# Reshaping a nanobody against a tail fibers protein

Our target was a tail fibers protein.

Target sequence: MAIVKVKFKRLKVNACFTLSMVNGTMALKTSKNTYKILGPYGVTKSSEIAIDEKTLVWADTFQVKRWWKW

Starting nanobody sequence: DVQLVESGGGLVQPGGSLRLSCAASGFISGIILMGWFRQAPGKEREFIGSISRIFGFPFYAVSEKGRFTISRDNSKNTLYLQMNSLRPEDTAVYYCAALVPEKVDGYSYWGQGTLVTVSS

A model of the two together, with the target as the first chain:
Amino acid sequence: MAIVKVKFKRLKVNACFTLSMVNGTMALKTSKNTYKILGPYGVTKSSEIAIDEKTLVWADTFQVKRWWKW
Amino acid sequence: DVQLVESGGGLVQPGGSLRLSCAASGFISGIILMGWFRQAPGKEREFIGSISRIFGFPFYAVSEKGRFTISRDNSKNTLYLQMNSLRPEDTAVYYCAALVPEKVDGYSYWGQGTLVTVSS
């Protein structure tokens, strides 16, 4: 397991990520340009939050889309 | 599936301390959060706190007043709850729980619980 800083667009849908490694709020990607806050009980019922797909975020390497050859 | 096993419960005097352990096994690579809950007789299950498996970010319930500390040992896939300055009202069954990507609106896997009794 390794934590990497990548563009939001590089994450799989349902990937867990944070915007900051220092007291950062955890979040879950819901679409190409939206996420929800992941609280201590899980994802809230709140509306999806918009994000620029080029925004740099922190995630586990397993959450990053695989590179397909061909 | 994920299996969670709590241990470390027992009888302790008021003012004492206990450290609970929760050993995780099975498909643990999918766990997003691990949390501690407790349930006293006749009461609803109460959230104590959680920690992210990947990032190590702890969160504690607002009612918790700094007597409890959550930590982890990733090399052993074990979650800990350090409880200090215990009071009779802390008497409860303590549960470990895990939140996974397949159902992110709540904790899906639960241990059997470990009993903590605080009494003189």

Every structure here was modeled, and every binding outcome was a prediction from those models rather than a measurement.

## 1. F55Y+Y107W

Should the binder carry F55Y+Y107W, the prediction ran, its affinity would fall. In the starting design, F55 of the CDR2 loop nestled among target residues I3, F17, T18, M21, M26, W58 and A59. Over in CDR3, Y107 lay against the target's P40 and Y41 and hydrogen-bonded to the P40 backbone.

The variant could not be placed reliably on the target. Perhaps the new hydroxyl suited that greasy pocket poorly, or tryptophan failed to reproduce the hydrogen bond.

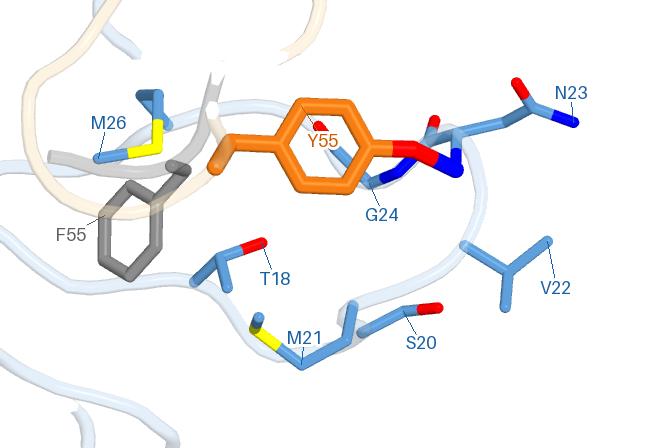
F55Y near target T18, M21 and M26, with the old side chain gray, the new one orange and target residues blue. In every panel, a dashed line is a polar contact in that particular model; the text follows the consensus of the predictions, so the two can differ.

## 2. I54V+E102D

I54V+E102D appeared in the model to leave the binder about as potent as the starting design, which stayed in place. Valine, though a carbon smaller, kept this CDR2 position's contacts with target I3 and D60. At binder position 102, neither acid engaged the target steadily.

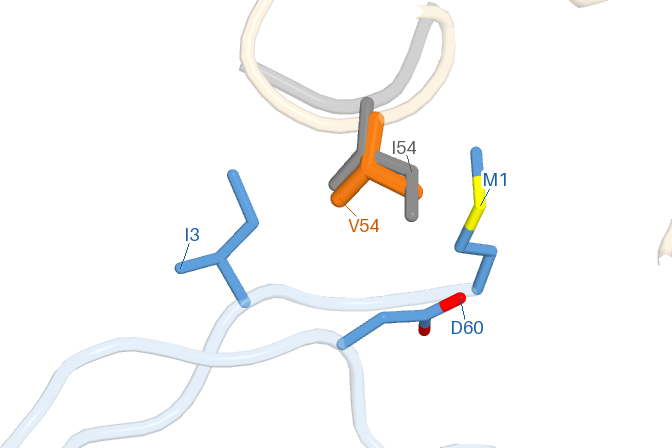
I54V beside target M1, I3 and D60.

## 3. S50Y+F55I

Judged against the best design so far, the S50Y+F55I variant's predicted hold was looser. Binder S50 had only grazed target P40, while F55 had filled the hydrophobic pocket. With no trustworthy structure of the variant, we could only suspect crowding by tyrosine, the loss of a broad aromatic face, or both.

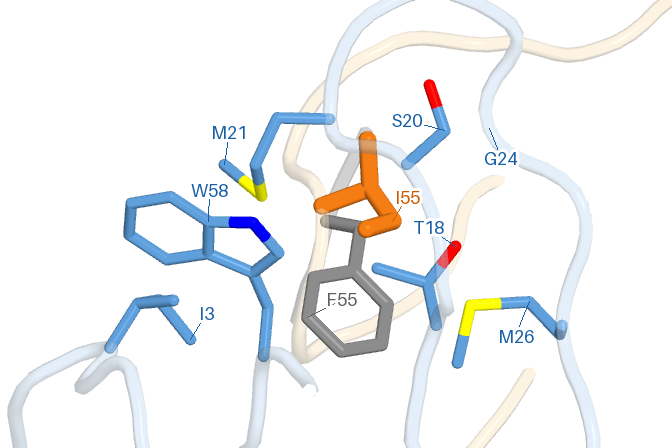
F55I among target I3, T18, M21, M26 and W58.

## 4. I32V+I54S+F55M

With I32V+I54S+F55M applied, computed binding was reduced. The binder's I32, in CDR1, had rested on target C16, its I54 on target I3 and D60, and its F55 in the pocket. The new arrangement was uncertain, but trimming all three side chains may have surrendered too much nonpolar surface.

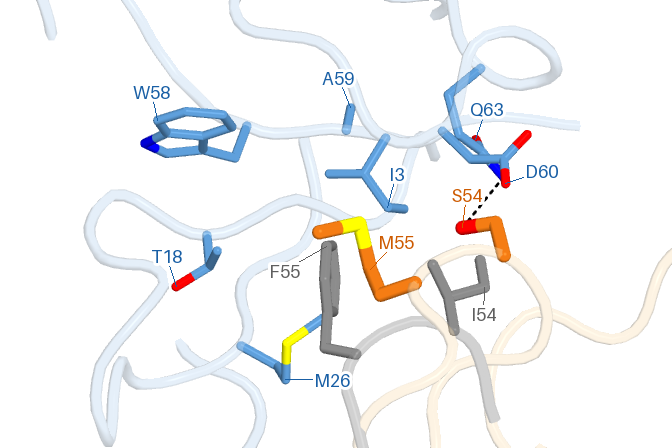
F55M+I54S with target I3, M26, W58 and D60.

## 5. S52M+V104I

The S52M+V104I variant was predicted to be less able to bind. Binder S52 had sat against target M26, while V104 in CDR3 had touched target L28 and V43 and shared a backbone hydrogen bond with the latter. Both swaps added bulk where room may have been short, although no dependable complex emerged to show it.

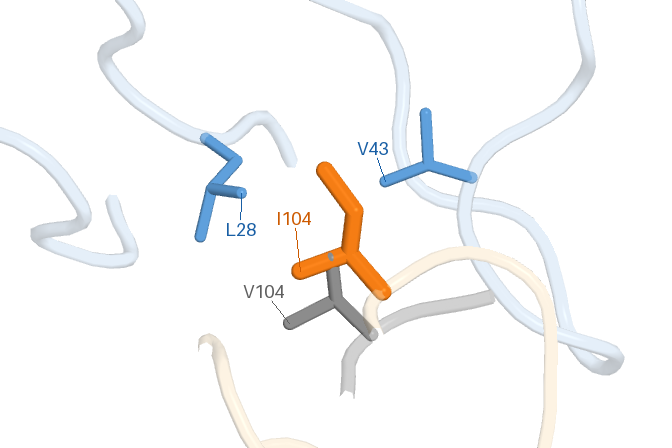
V104I next to target L28 and V43.

## 6. F57Y+D105N

For this binder, F57Y+D105N hindered predicted binding. Its F57, another CDR2 ring, had covered target T18, M21, G24 and M26, whereas its D105 had merely brushed target Y41 and V43. The variant's placement was unresolved. A hydroxyl near those methionines was one plausible cost, but the lost charge could also have mattered.

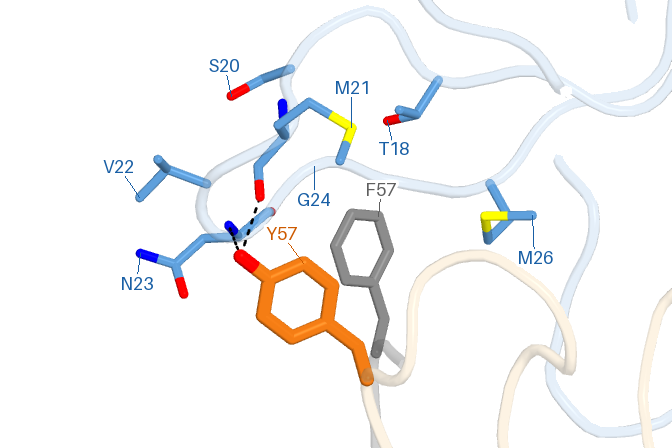
F57Y near target T18, M21, G24 and M26.

## 7. R53V+G106I

Were the binder to carry R53V+G106I, its affinity was expected to hold roughly steady. Before and after, binder position 53 only skimmed target M1, and position 106 only skimmed target Y41. The new hydrophobic groups apparently found little to bury themselves against, and neither was kept.

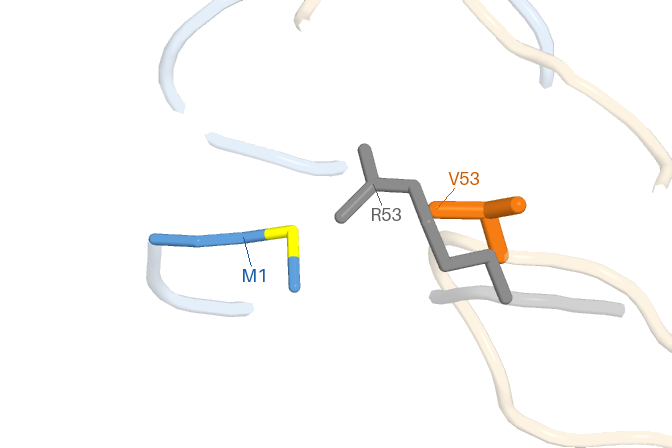
R53V beside target M1.

## 8. L33K+F55L

L33K+F55L rendered the modeled binder less potent than the best design so far. Its L33, in CDR1, had leaned on target M26 and P40, an unwelcoming spot for a charge. Leucine at binder position 55 stayed greasy but offered the pocket less surface than a ring. Either could explain the result, since the new contacts could not be established.

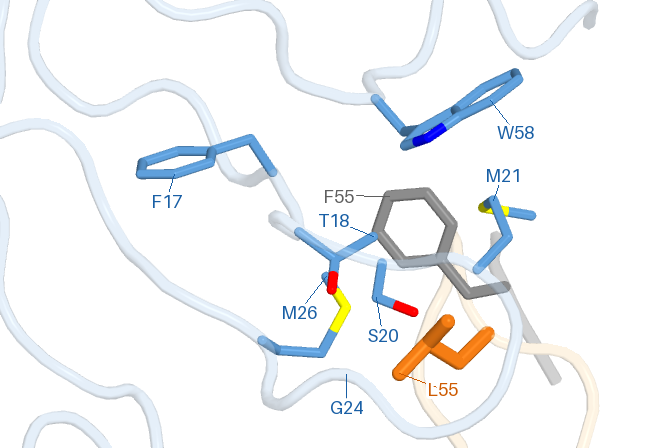
F55L among target F17, T18, M21, M26 and W58.

## 9. L33F+F55W

Next to the best design so far, L33F+F55W had a weaker computed grip. Here both binder side chains grew, one facing target M26 and P40, the other facing the pocket that M26 also lined. No convincing fit was found, possibly because the larger rings overfilled that region.

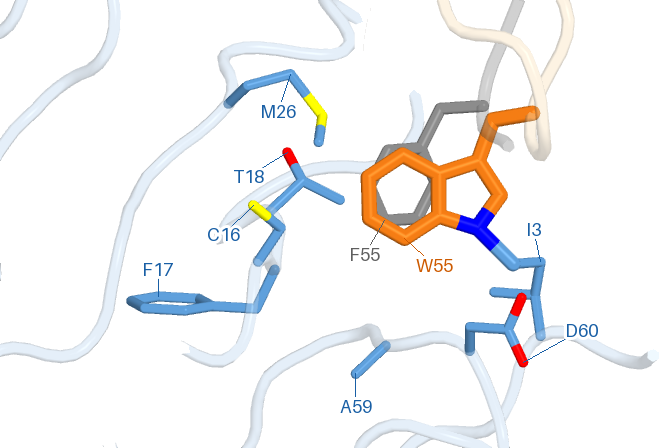
F55W with target I3, F17, T18, M26 and A59.

## 10. S50W+S52I

Once S50W+S52I was applied, binding was predicted to decline. The binder's two serines had lain by target P40 and M26, respectively. Their small size may have let the surfaces approach closely, though the model gave no firm picture of their bulkier replacements.

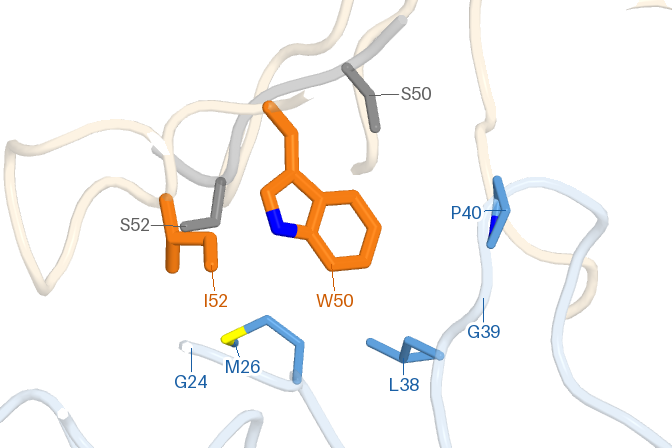
S50W+S52I near target M26, L38 and P40.

## 11. L33F+S50G

L33F+S50G was expected to leave the nanobody less capable of binding, and its position on the target remained in doubt. Phenylalanine may have been too large for leucine's place against target M26 and P40. Alternatively, glycine may have loosened CDR2 while removing serine's light touch on target P40.

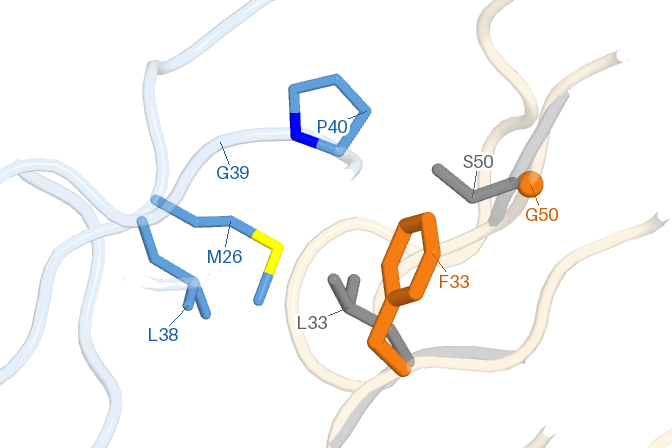
L33F+S50G laid onto the earlier design's pose, with target M26, L38, G39 and P40.

## 12. F57L+F59I

In the predictions, F57L+F59I worked against binding. Binder F57 had spread over the patch around target M21 and M26, and binder F59 had met target P40. The variant had no reliable geometry, but smaller aliphatic groups plausibly covered those surfaces less well. The starting sequence remained the best design so far.

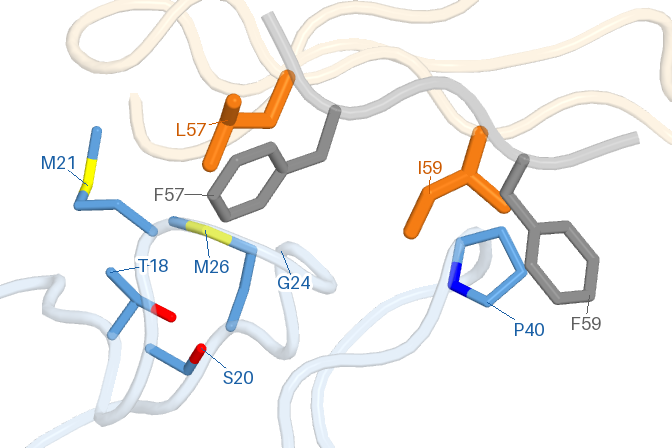
F57L+F59I beside target T18, M21, M26 and P40.

## 13. S29E+I32Y

Should the binder carry S29E+I32Y, the forecast was that its affinity would rise. Where I32 had touched only target C16, Y32 reached target N14, A15, C16, L28, L38 and Q63, hydrogen-bonding to Q63 and the N14 backbone. Binder S29 had lacked a steady partner, but E29 settled against the target's helical F62.

Elsewhere, binder F27 also met target F62, and binder R53 gained a salt bridge to target D60. Tyrosine's long ring and polar tip seemed well suited to this mixed surface, although the swaps were not tested separately. Both were carried forward.

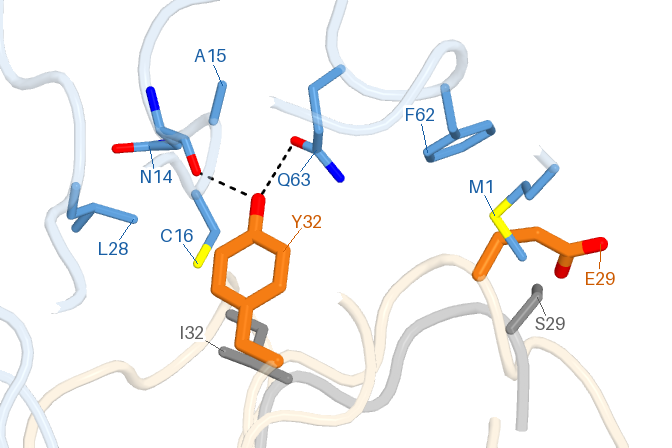
S29E+I32Y with target N14, C16, L28, F62 and Q63.

## 14. V100T+G106S

V100T+G106S made the binder more potent, by prediction, than the best design so far. The contacts did not explain why: binder position 100 still had no steady partner, and position 106 still just grazed target Y41. Both CDR3 swaps were kept.

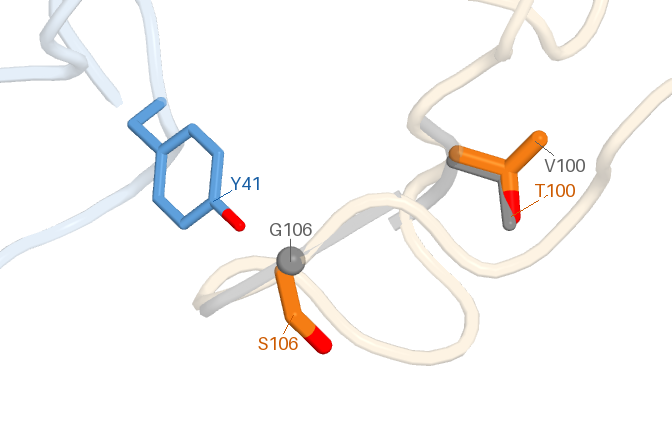
V100T+G106S shown with target Y41.

## 15. Y32M+F55Y

Compared with that updated design, the Y32M+F55Y variant's modeled hold was far looser. Binder M32 retained target L28 and L38 but lost C16, Q63 and tyrosine's hydrogen bonds. Binder Y55 touched target M21, N23 and M26, giving up most of the pocket.

The neighbors shifted too. Binder L33 lost target P40, and binder F57 lost target T18 and M21. New contacts from binder I54 to target C16 and M26, and a hydrogen bond from binder S50 to the target's P40 backbone, evidently did not compensate. The variant was dropped.

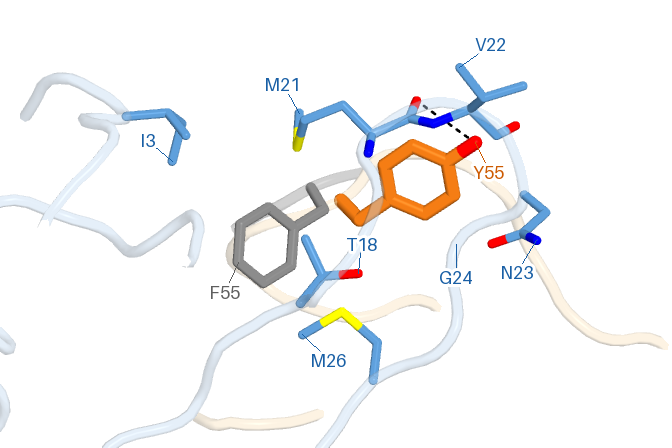
F55Y among target I3, T18, M21, N23 and M26.

## 16. Y32T+F55L+Y107V

With Y32T+F55L+Y107V in place, predicted binding was greatly reduced. The binder gave up its pocket-filling ring and the tyrosines that had hydrogen-bonded to target N14, Q63 and P40. No credible complex was obtained, but the shorter side chains presumably fell short of those partners. The best design so far stood.

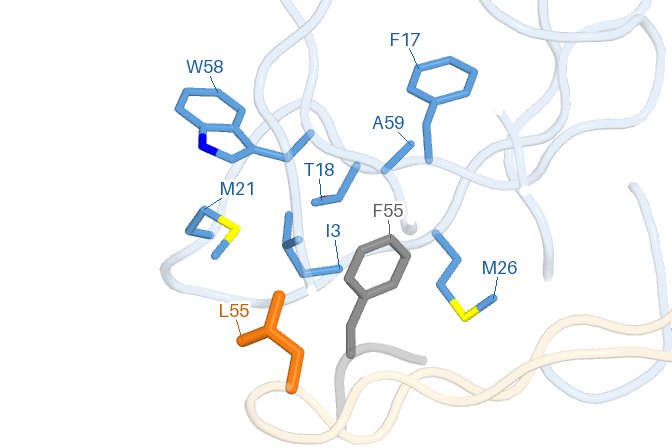
F55L with target I3, F17, M21, M26 and W58.

## 17. P101S+V104P+D105E

P101S+V104P+D105E was computed to leave the nanobody better able to bind. Its P101 had made no lasting contact, whereas S101 hydrogen-bonded through its backbone to target N14. Binder P104 preserved valine's contacts with target L28 and V43, including the backbone hydrogen bond. Binder E105 rested on target V43, which the shorter aspartate had only brushed.

Binder L33 lost contact with target L38, as did the framework's F47 with target P40. Relocating the proline may nonetheless have favored a better-fitting CDR3 shape, and all three swaps were retained.

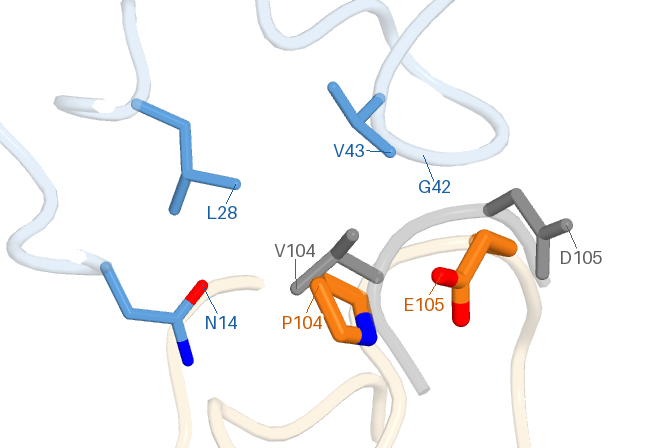
V104P+D105E near target N14, L28, G42 and V43.

## The resulting design and what the predictions favored

The best design overall carried S29E+I32Y+V100T+P101S+V104P+D105E+G106S. It was predicted to bind far better than the start, with moderate confidence in the modeled interface.

Final sequence: DVQLVESGGGLVQPGGSLRLSCAASGFIEGIYLMGWFRQAPGKEREFIGSISRIFGFPFYAVSEKGRFTISRDNSKNTLYLQMNSLRPEDTAVYYCAALTSEKPESYSYWGQGTLVTVSS

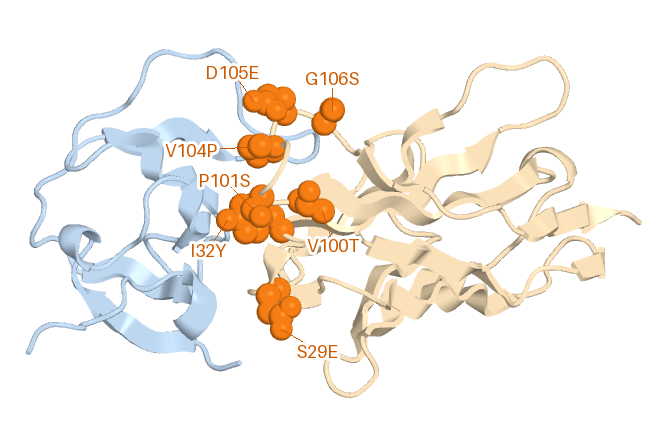
The whole final complex, with the target pale blue, the binder pale orange and side chains that differ from the start as orange spheres.

So what did this target want? The predictions favored phenylalanine at binder position 55, in the pocket lined by target I3, F17, M21, M26 and W58, with binder F57 alongside. They favored tyrosine at binder position 32, combining packing with hydrogen bonds to target N14 and Q63, accompanied by binder F27 and E29 on target F62 and binder R53 paired with target D60.

Around target P40 and Y41, the preferred binder kept L33 and the aromatic F47, F59 and Y107. Its CDR3 held target V43 by a backbone hydrogen bond from a compact nonpolar residue at 104, with S101 and E105 nearby.

The predictions disfavored every variant that replaced binder F55, F57, L33 or Y107, or enlarged S50 or S52. Those swaps always came with others, so each warning was an inference, best supported at F55. Extra grease at the margins brought no predicted gain. The favored designs left the aromatic core intact and refined CDR1 and CDR3 around it.